Mutational analysis of a minibinder against dynein light chain

The surface of dynein light chain covered by the binder consisted of a largely hydrophobic face of β-sheet, its adjoining loops and a neighbouring helix rich in charged side chains. The binder was a miniprotein of 85 residues. All structures and effects on binding described here were computed from models of the interface, and none was measured.

Target sequence: MPPIDETKPAGSASPAPREKLEAQVKSADMTEDMQQEAVEVAQEAMAKFTLEKDIAQHIKRTFDERKGPTWHCIVGRNFGSFVTHETKHFIYFYLGHCAILLFKTQ

Starting binder sequence: MVQRYLVAIAEEAKGKFEQIGILKTYEEAEKLLIKTIEKRGYDISKAEKKEEDPNYVNQIVLQYTVENENGDKLNGYVISIEMPQ

Here is the predicted structure of the unmutated complex.
């Protein structure tokens, strides 16, 4: 039986995150370039901020600015499992001790 | 930007994040979440509840975790989000 997480997270296979934290992409429905950008912005945010809400705000606002509204980002320890097929703009990944959910609405 | 409340569900068996609706107030969002959980066949009185200050933004401000009689698990969320006016 193939692995439950059928997505091929390119970010988790990349050995060189800027802040030494390695991302483990658990689920994604976005381009490989956008996944890498999400990981890089999250690494940047975690280098600047310690509070989960500040990390989430940085990631969300960076994506709104670069990609247009409206993105939402939540940072915590565990949100459960996610698989998505149709949102076009969704990623769920771990970075250090943080679980990061980033997705777009309308 | 204005603050809104996203209601979302993740059922373990389905493995997806379902966006149910976006409401203007926490109270409306909580009511919708509870209704949705019960409509999916879960007993809210058996749920584990976690709350945060609903004035926080970009955070889960309400989470229910519940298991039904068959062992299926559901997470329900109210997420405080920023939206354009």
């Amino acid at each position: 039986m193939p692995p439950i997480d059928e997505t091929k997270p390119a970010g988790s296979a990349s050995p060189a995150p800027r802040e030494k934290l390695e991302a483990q992409v658990k689920s994604a429905d976005m381009t490989e370039d956008m996944q890498q950008e999400a990981v890089e912005v999250a690494q940047e945010a975690m280098a600047k901020f310690t509070l989960e809400k500040d990390i989430a705000q940085h990631i969300k606002r960076t994506f709104d600015e670069r990609k247009g509204p409206t993105w939402h980002c939540i940072v915590g320890r565990n949100f459960g499992s996610f698989v998505t097929h149709e949102t076009k703009h969704f990623i769920y990944f771990y970075l250090g001790h943080c679980a990061i959910l980033l997705f777009k609405t309308q | 930007m204005v603050q809104r409340y996203l209601v979302a569900i993740a059922e373990e068996a389905k493995g997806k994040f379902e966006q149910i609706g976006i409401l203007k107030t926490y109270e409306e969002a909580e009511k919708l979440l509870i209704k949705t959980i019960e409509k999916r066949g879960y007993d809210i009185s058996k749920a584990e509840k976690k709350e945060e200050d609903p004035n926080y933004v970009n955070q889960i401000v309400l989470q229910y975790t519940v298991e039904n009689e068959n062992g299926d698990k559901l997470n329900g969320y109210v997420i405080s989000i920023e939206m354009p006016q």

Each mutant was made from, and compared with, the best design up to that point, termed the incumbent. All mutations were in the binder.

The first mutant changed phenylalanine 17 to isoleucine and glutamate 82 to asparagine. Phe17 had reached from a loop into a cluster of target Phe82, Phe90, Leu101 and Phe103. Glu82, in strand 5, had formed a salt bridge with target Arg61, and both packing and a backbone hydrogen bond with target Lys60. The pair was predicted to be strongly deleterious. No reliable binding arrangement emerged, and the loss of either the aromatic ring or the charge could have been responsible.

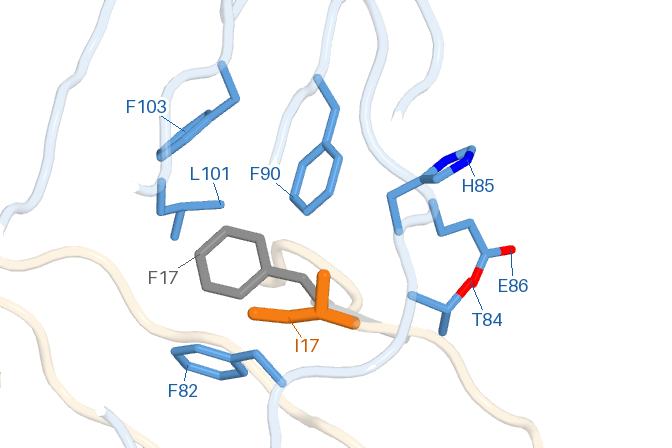
Phenylalanine 17 to isoleucine near target Phe82, Phe90, Leu101 and Phe103, with the old side chain gray, the new one orange and target residues blue. In every panel, a dashed line is a polar contact in that particular model; the text follows the consensus of the predictions, so the two can differ.

The second mutant converted glutamine 19 to isoleucine and tyrosine 56 to aspartate. Gln19, in strand 2, had rested on target Phe103, whereas the loop residue Tyr56 had no lasting partner. This combination was predicted to be beneficial and became the incumbent. Ile19 met target Thr87 as well as Phe103, and Asp56 formed a salt bridge with target Lys53. Binder Asn58 also reached target Gln57, although binder Phe17 left target Phe90. Hydrophobic packing and charge pairing may both have helped.

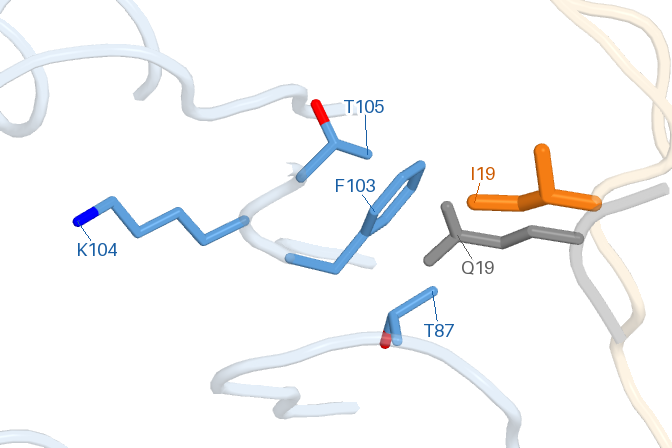
Glutamine 19 to isoleucine, beside target Thr87 and Phe103.

Glutamate 12 to tyrosine was next paired with proline 84 to glutamine. Of these loop residues, Glu12 had made no consistent contact, while Pro84 had lain against target Pro69 and Thr70. The predicted effect was deleterious. Tyr12 found no partner and Gln84 only grazed target Pro69, suggesting that the compact proline ring fitted there better than a flexible amide.

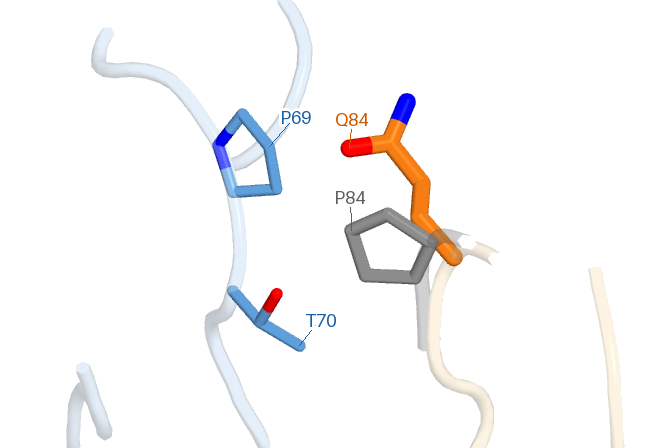
Proline 84 to glutamine, beside target Pro69 and Thr70.

The fourth mutant took isoleucine 60 to leucine in strand 4 and isoleucine 81 to valine in strand 5. The original residues had touched target Ile74 and His72, respectively. The mutations were predicted to be beneficial, and both were carried forward. Leu60 now met target Phe79, and Val81 kept target His72. Binder Phe17 regained target Phe90 and binder Asn58 added target Ala56, so reshaping these hydrophobic side chains may have let the binder settle more closely.

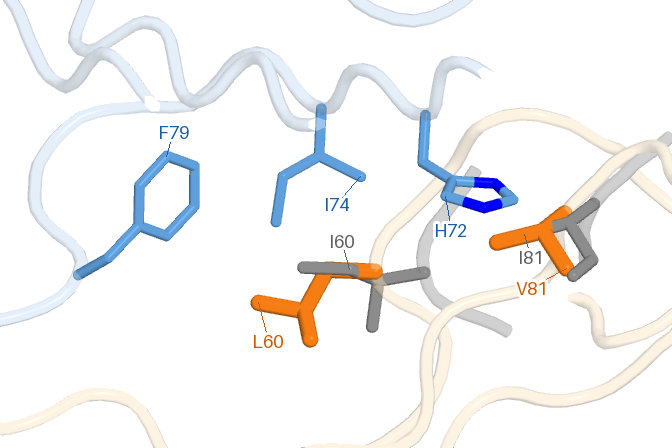
Isoleucine 60 to leucine and isoleucine 81 to valine, with target His72, Ile74 and Phe79.

Lysine 16 to arginine and leucine 60 to tyrosine followed. Lys16, in a loop, had formed a salt bridge with target Glu86, and Leu60 had adjoined target Phe79. A strongly deleterious effect was predicted, and the binder could not be placed with confidence. Since arginine retained the charge, the bulk of tyrosine was a plausible but unproven cause.

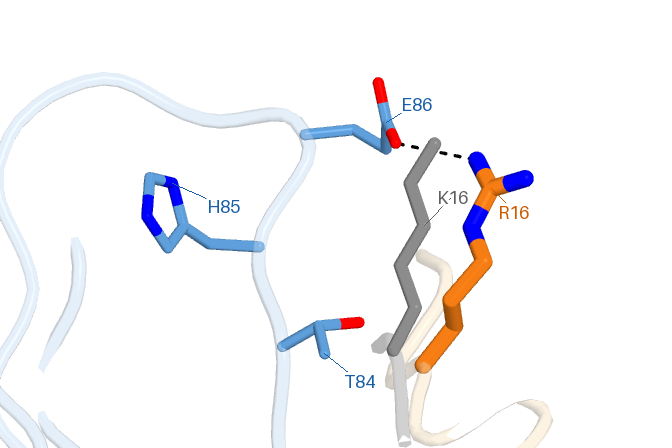
Lysine 16 to arginine, near target Thr84, His85 and Glu86.

The sixth mutant combined glutamine 59 to serine with glutamate 82 to histidine. Gln59, in strand 4, had only brushed target Lys53 and Ile74, while Glu82 had engaged target Lys60 and Arg61. This pair was also predicted to be highly deleterious. The model gave no dependable contacts, but histidine could not have supplied a negative charge to that basic patch.

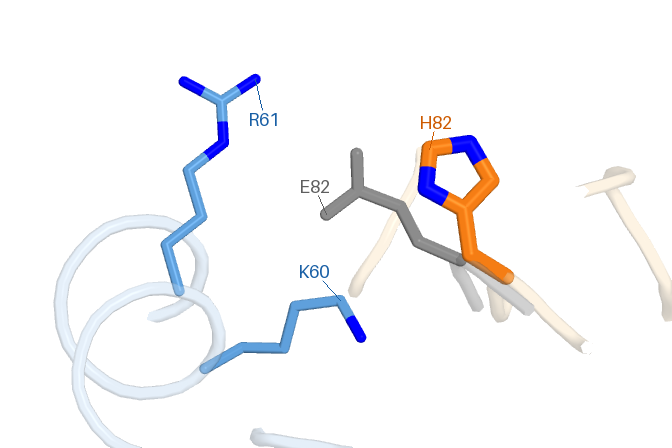
Glutamate 82 to histidine, facing target Lys60 and Arg61.

Next came leucine 6 to isoleucine with phenylalanine 17 to isoleucine. Leu6, in strand 1, had contacted target Phe103, and Phe17 had occupied the hydrophobic cluster while sharing a backbone hydrogen bond with target Thr84. The mutations were predicted to be severely deleterious, leaving the complex poorly defined. Removal of the ring was again a candidate explanation, although altered branching at binder position 6 could also have mattered.

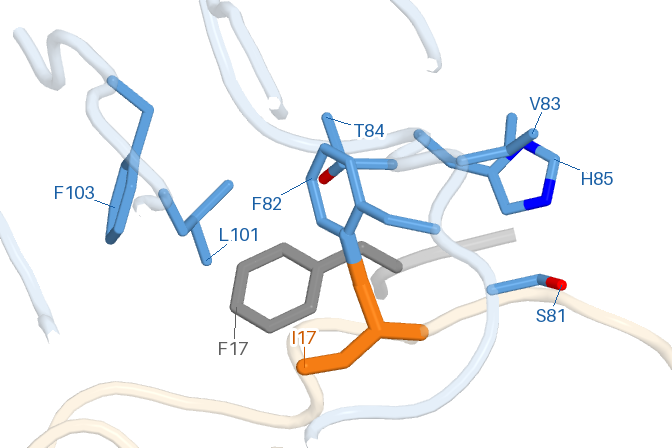
Phenylalanine 17 to isoleucine, among target Phe82, Thr84, Leu101 and Phe103.

The eighth mutant introduced glycine 15 to leucine and methionine 83 to serine. The loop backbone at Gly15 had hydrogen bonded to that of target Val83, and Met83, in strand 5, had covered target Thr70. The predicted outcome was strongly deleterious. Leu15 kept the bond, added one to target Thr84 and packed against target Val83, so its contacts did not explain the decline. Ser83, however, scarcely reached target Thr70, and binder Pro84 lost target Pro69. Looser packing there, or the loss of glycine's backbone freedom, may have outweighed the gains.

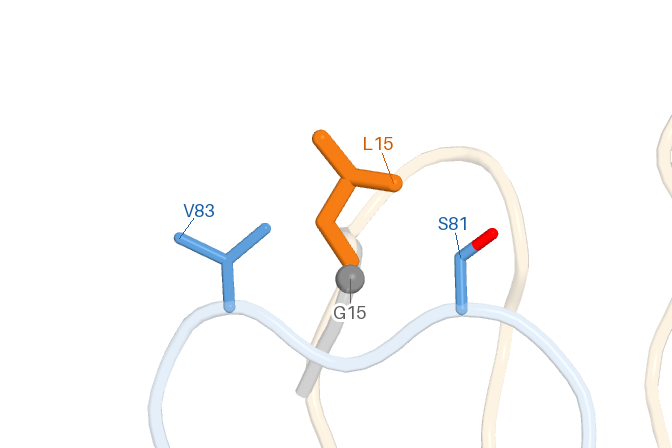
Glycine 15 to leucine, near target Ser81 and Val83.

Methionine 1 to tryptophan was then tried with glutamine 59 to tyrosine. Both original residues had made only glancing contacts, Met1 with target Asp64 and Gln59 with target Lys53 and Ile74. The pair was predicted to be strongly beneficial and entered the incumbent. Trp1 had no stable partner, but Tyr59 lay against target Lys53, and binder Ile79 gained target Phe103. An aromatic ring along the lysine's aliphatic stem seemed the likelier explanation, though neither mutation was tested alone.

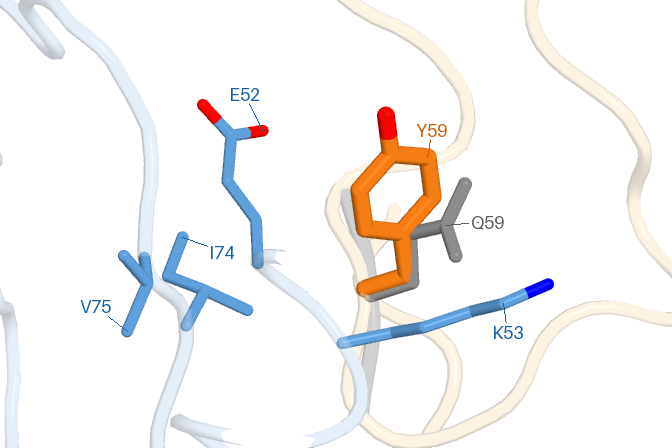
Glutamine 59 to tyrosine, with target Glu52, Lys53, Ile74 and Val75.

The tenth mutant changed leucine 6 to valine and glutamate 82 to aspartate. Leu6 by then spanned target His72 and Phe103, and Glu82 still held target Lys60 and Arg61. Together the mutations were predicted to be highly deleterious. Val6 retained only target Phe103, and Asp82 only the backbone hydrogen bond to target Lys60. Binder Asn58 lost target Ala56 and Gln57, although binder Ile22 gained target Thr105. Both side chains had kept their character while losing a carbon, which suggested that reach mattered.

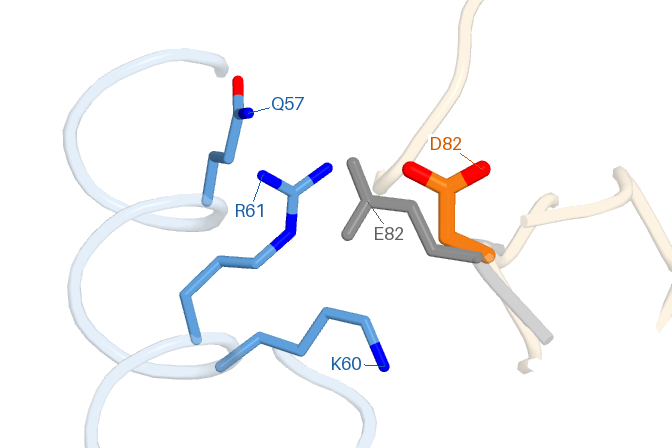
Glutamate 82 to aspartate, facing target Gln57, Lys60 and Arg61.

Leucine 6 to alanine and isoleucine 19 to lysine altered residues that had both leaned on target Phe103, with Leu6 also touching target His72. A severely deleterious effect was predicted, with no trustworthy placement of the binder. Shrinking one hydrophobic neighbour of that ring and charging another probably left it poorly covered.

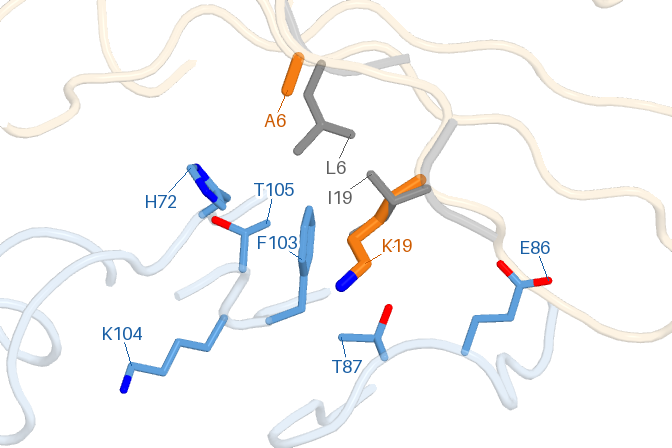
Leucine 6 to alanine and isoleucine 19 to lysine, around target His72, Thr87 and Phe103.

The twelfth mutant carried phenylalanine 17 to valine and methionine 83 to asparagine. Phe17 had contacted target Phe82, His85, Phe90, Leu101 and Phe103, and Met83 had contacted target Thr70. These changes were predicted to be strongly deleterious. Val17 met only target Thr84, Asn83 skimmed target Thr70 and His72, and binder Ile19 and Ile79 both lost target Phe103. Valine appeared too small for the cluster, though the loss of methionine may have contributed.

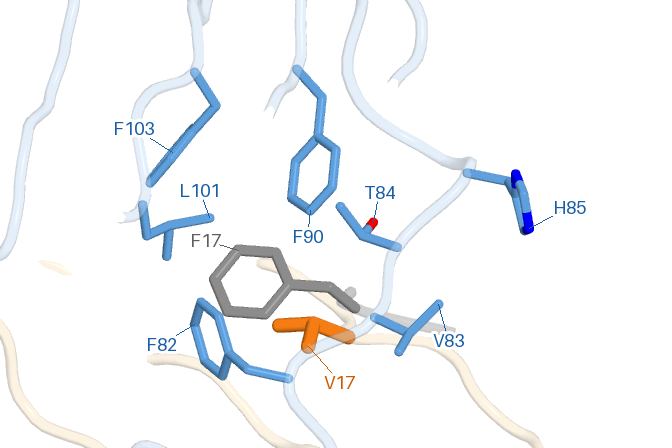
Phenylalanine 17 to valine, among target Phe82, Thr84, Phe90, Leu101 and Phe103.

Alanine 10 to glycine was examined alongside aspartate 56 to serine. Ala10, in strand 1, had sat against target Phe82, and Asp56 had packed and formed a salt bridge with target Lys53. The pair was predicted to be neutral, and the incumbent stood. Both contacts became marginal, while binder Gly15 gained a backbone hydrogen bond to target Thr84. Either the lost interactions were minor or the new bond offset them.

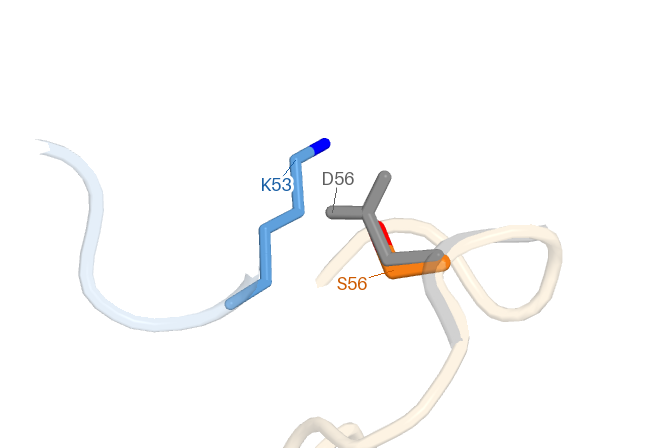
Aspartate 56 to serine, beside target Lys53.

The fourteenth mutant converted valine 57 to alanine and glutamate 82 to arginine. Val57, in a loop, had lightly touched target Lys53, and Glu82 had paired with target Lys60 and Arg61. The predicted effect was highly deleterious. No convincing complex was obtained, consistent with repulsion between the new arginine and the target's basic helix.

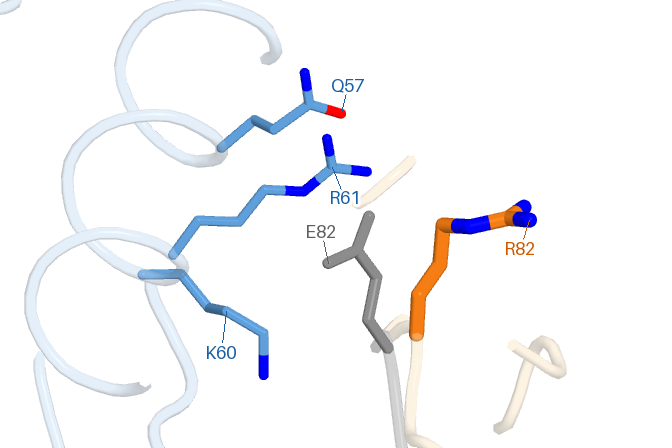
Glutamate 82 to arginine, superimposed on the earlier design's pose, with target Gln57, Lys60 and Arg61.

Lysine 16 to methionine was joined with isoleucine 19 to methionine. Lys16 had supplied the salt bridge to target Glu86, and Ile19 had abutted target Phe103. Predicted to be neutral, these mutations were not retained. Met16 lay along target Thr84 and His85, while Met19 touched target Thr105 and made a backbone hydrogen bond to target Glu86. Binder Ile79 lost target Phe103. The flexible methionines apparently exchanged one set of contacts for another of similar value.

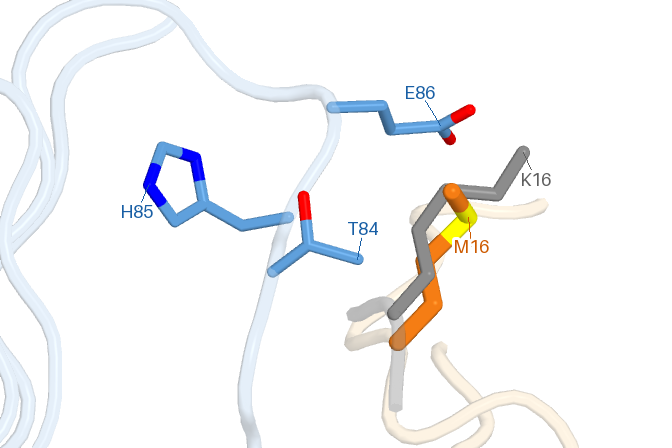
Lysine 16 to methionine, near target Thr84, His85 and Glu86.

The sixteenth mutant changed leucine 6 to isoleucine and glutamate 82 to lysine. Leu6 had covered target His72 and Phe103, and Glu82 had engaged target Lys60 and Arg61. The combination was predicted to be strongly deleterious, and the binder's position was uncertain. Charge reversal was a likely cause, possibly compounded by a poorer fit of the β-branched isoleucine.

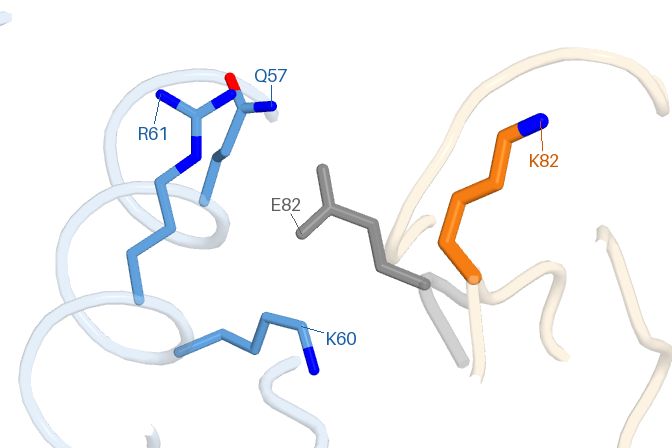
Glutamate 82 to lysine, facing target Gln57, Lys60 and Arg61.

The best design overall was therefore the ninth mutant, which had accumulated Trp1, Ile19, Asp56, Tyr59, Leu60 and Val81. Its interface was modelled with confidence and predicted to be far better than that of the starting design.

Final binder sequence: WVQRYLVAIAEEAKGKFEIIGILKTYEEAEKLLIKTIEKRGYDISKAEKKEEDPNDVNYLVLQYTVENENGDKLNGYVISVEMPQ

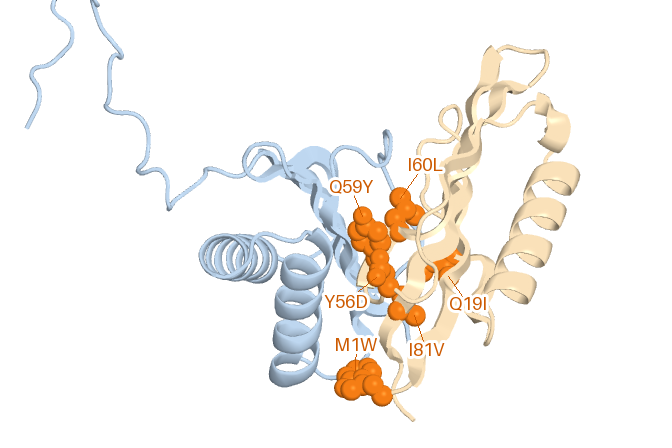
The final complex, with the target pale blue, the binder pale orange and side chains that differ from the start as orange spheres.

Taken together, the predictions favored a binder that covered the target's hydrophobic sheet and complemented its basic helix, although pairing the mutations left individual contributions inferred. On the sheet they favored an aromatic ring at binder position 17, reaching target Phe82, Phe90, Leu101 and Phe103, supported by leucine at position 6 and a hydrophobic residue at 19. Moderate aliphatic side chains at binder positions 60 and 81 suited target Phe79 and His72. On the helix they favored glutamate at binder position 82, with the charge and length to engage target Lys60 and Arg61, and tyrosine at 59 against target Lys53. Binder Gly15, Met83 and Pro84 were best retained, whereas positions 10, 16 and 56 tolerated some change. The designs predicted to fare worst included those that removed the ring at 17, shortened or rebranched the leucine at 6, placed tyrosine at 60, or shortened, neutralized or reversed the acid at 82.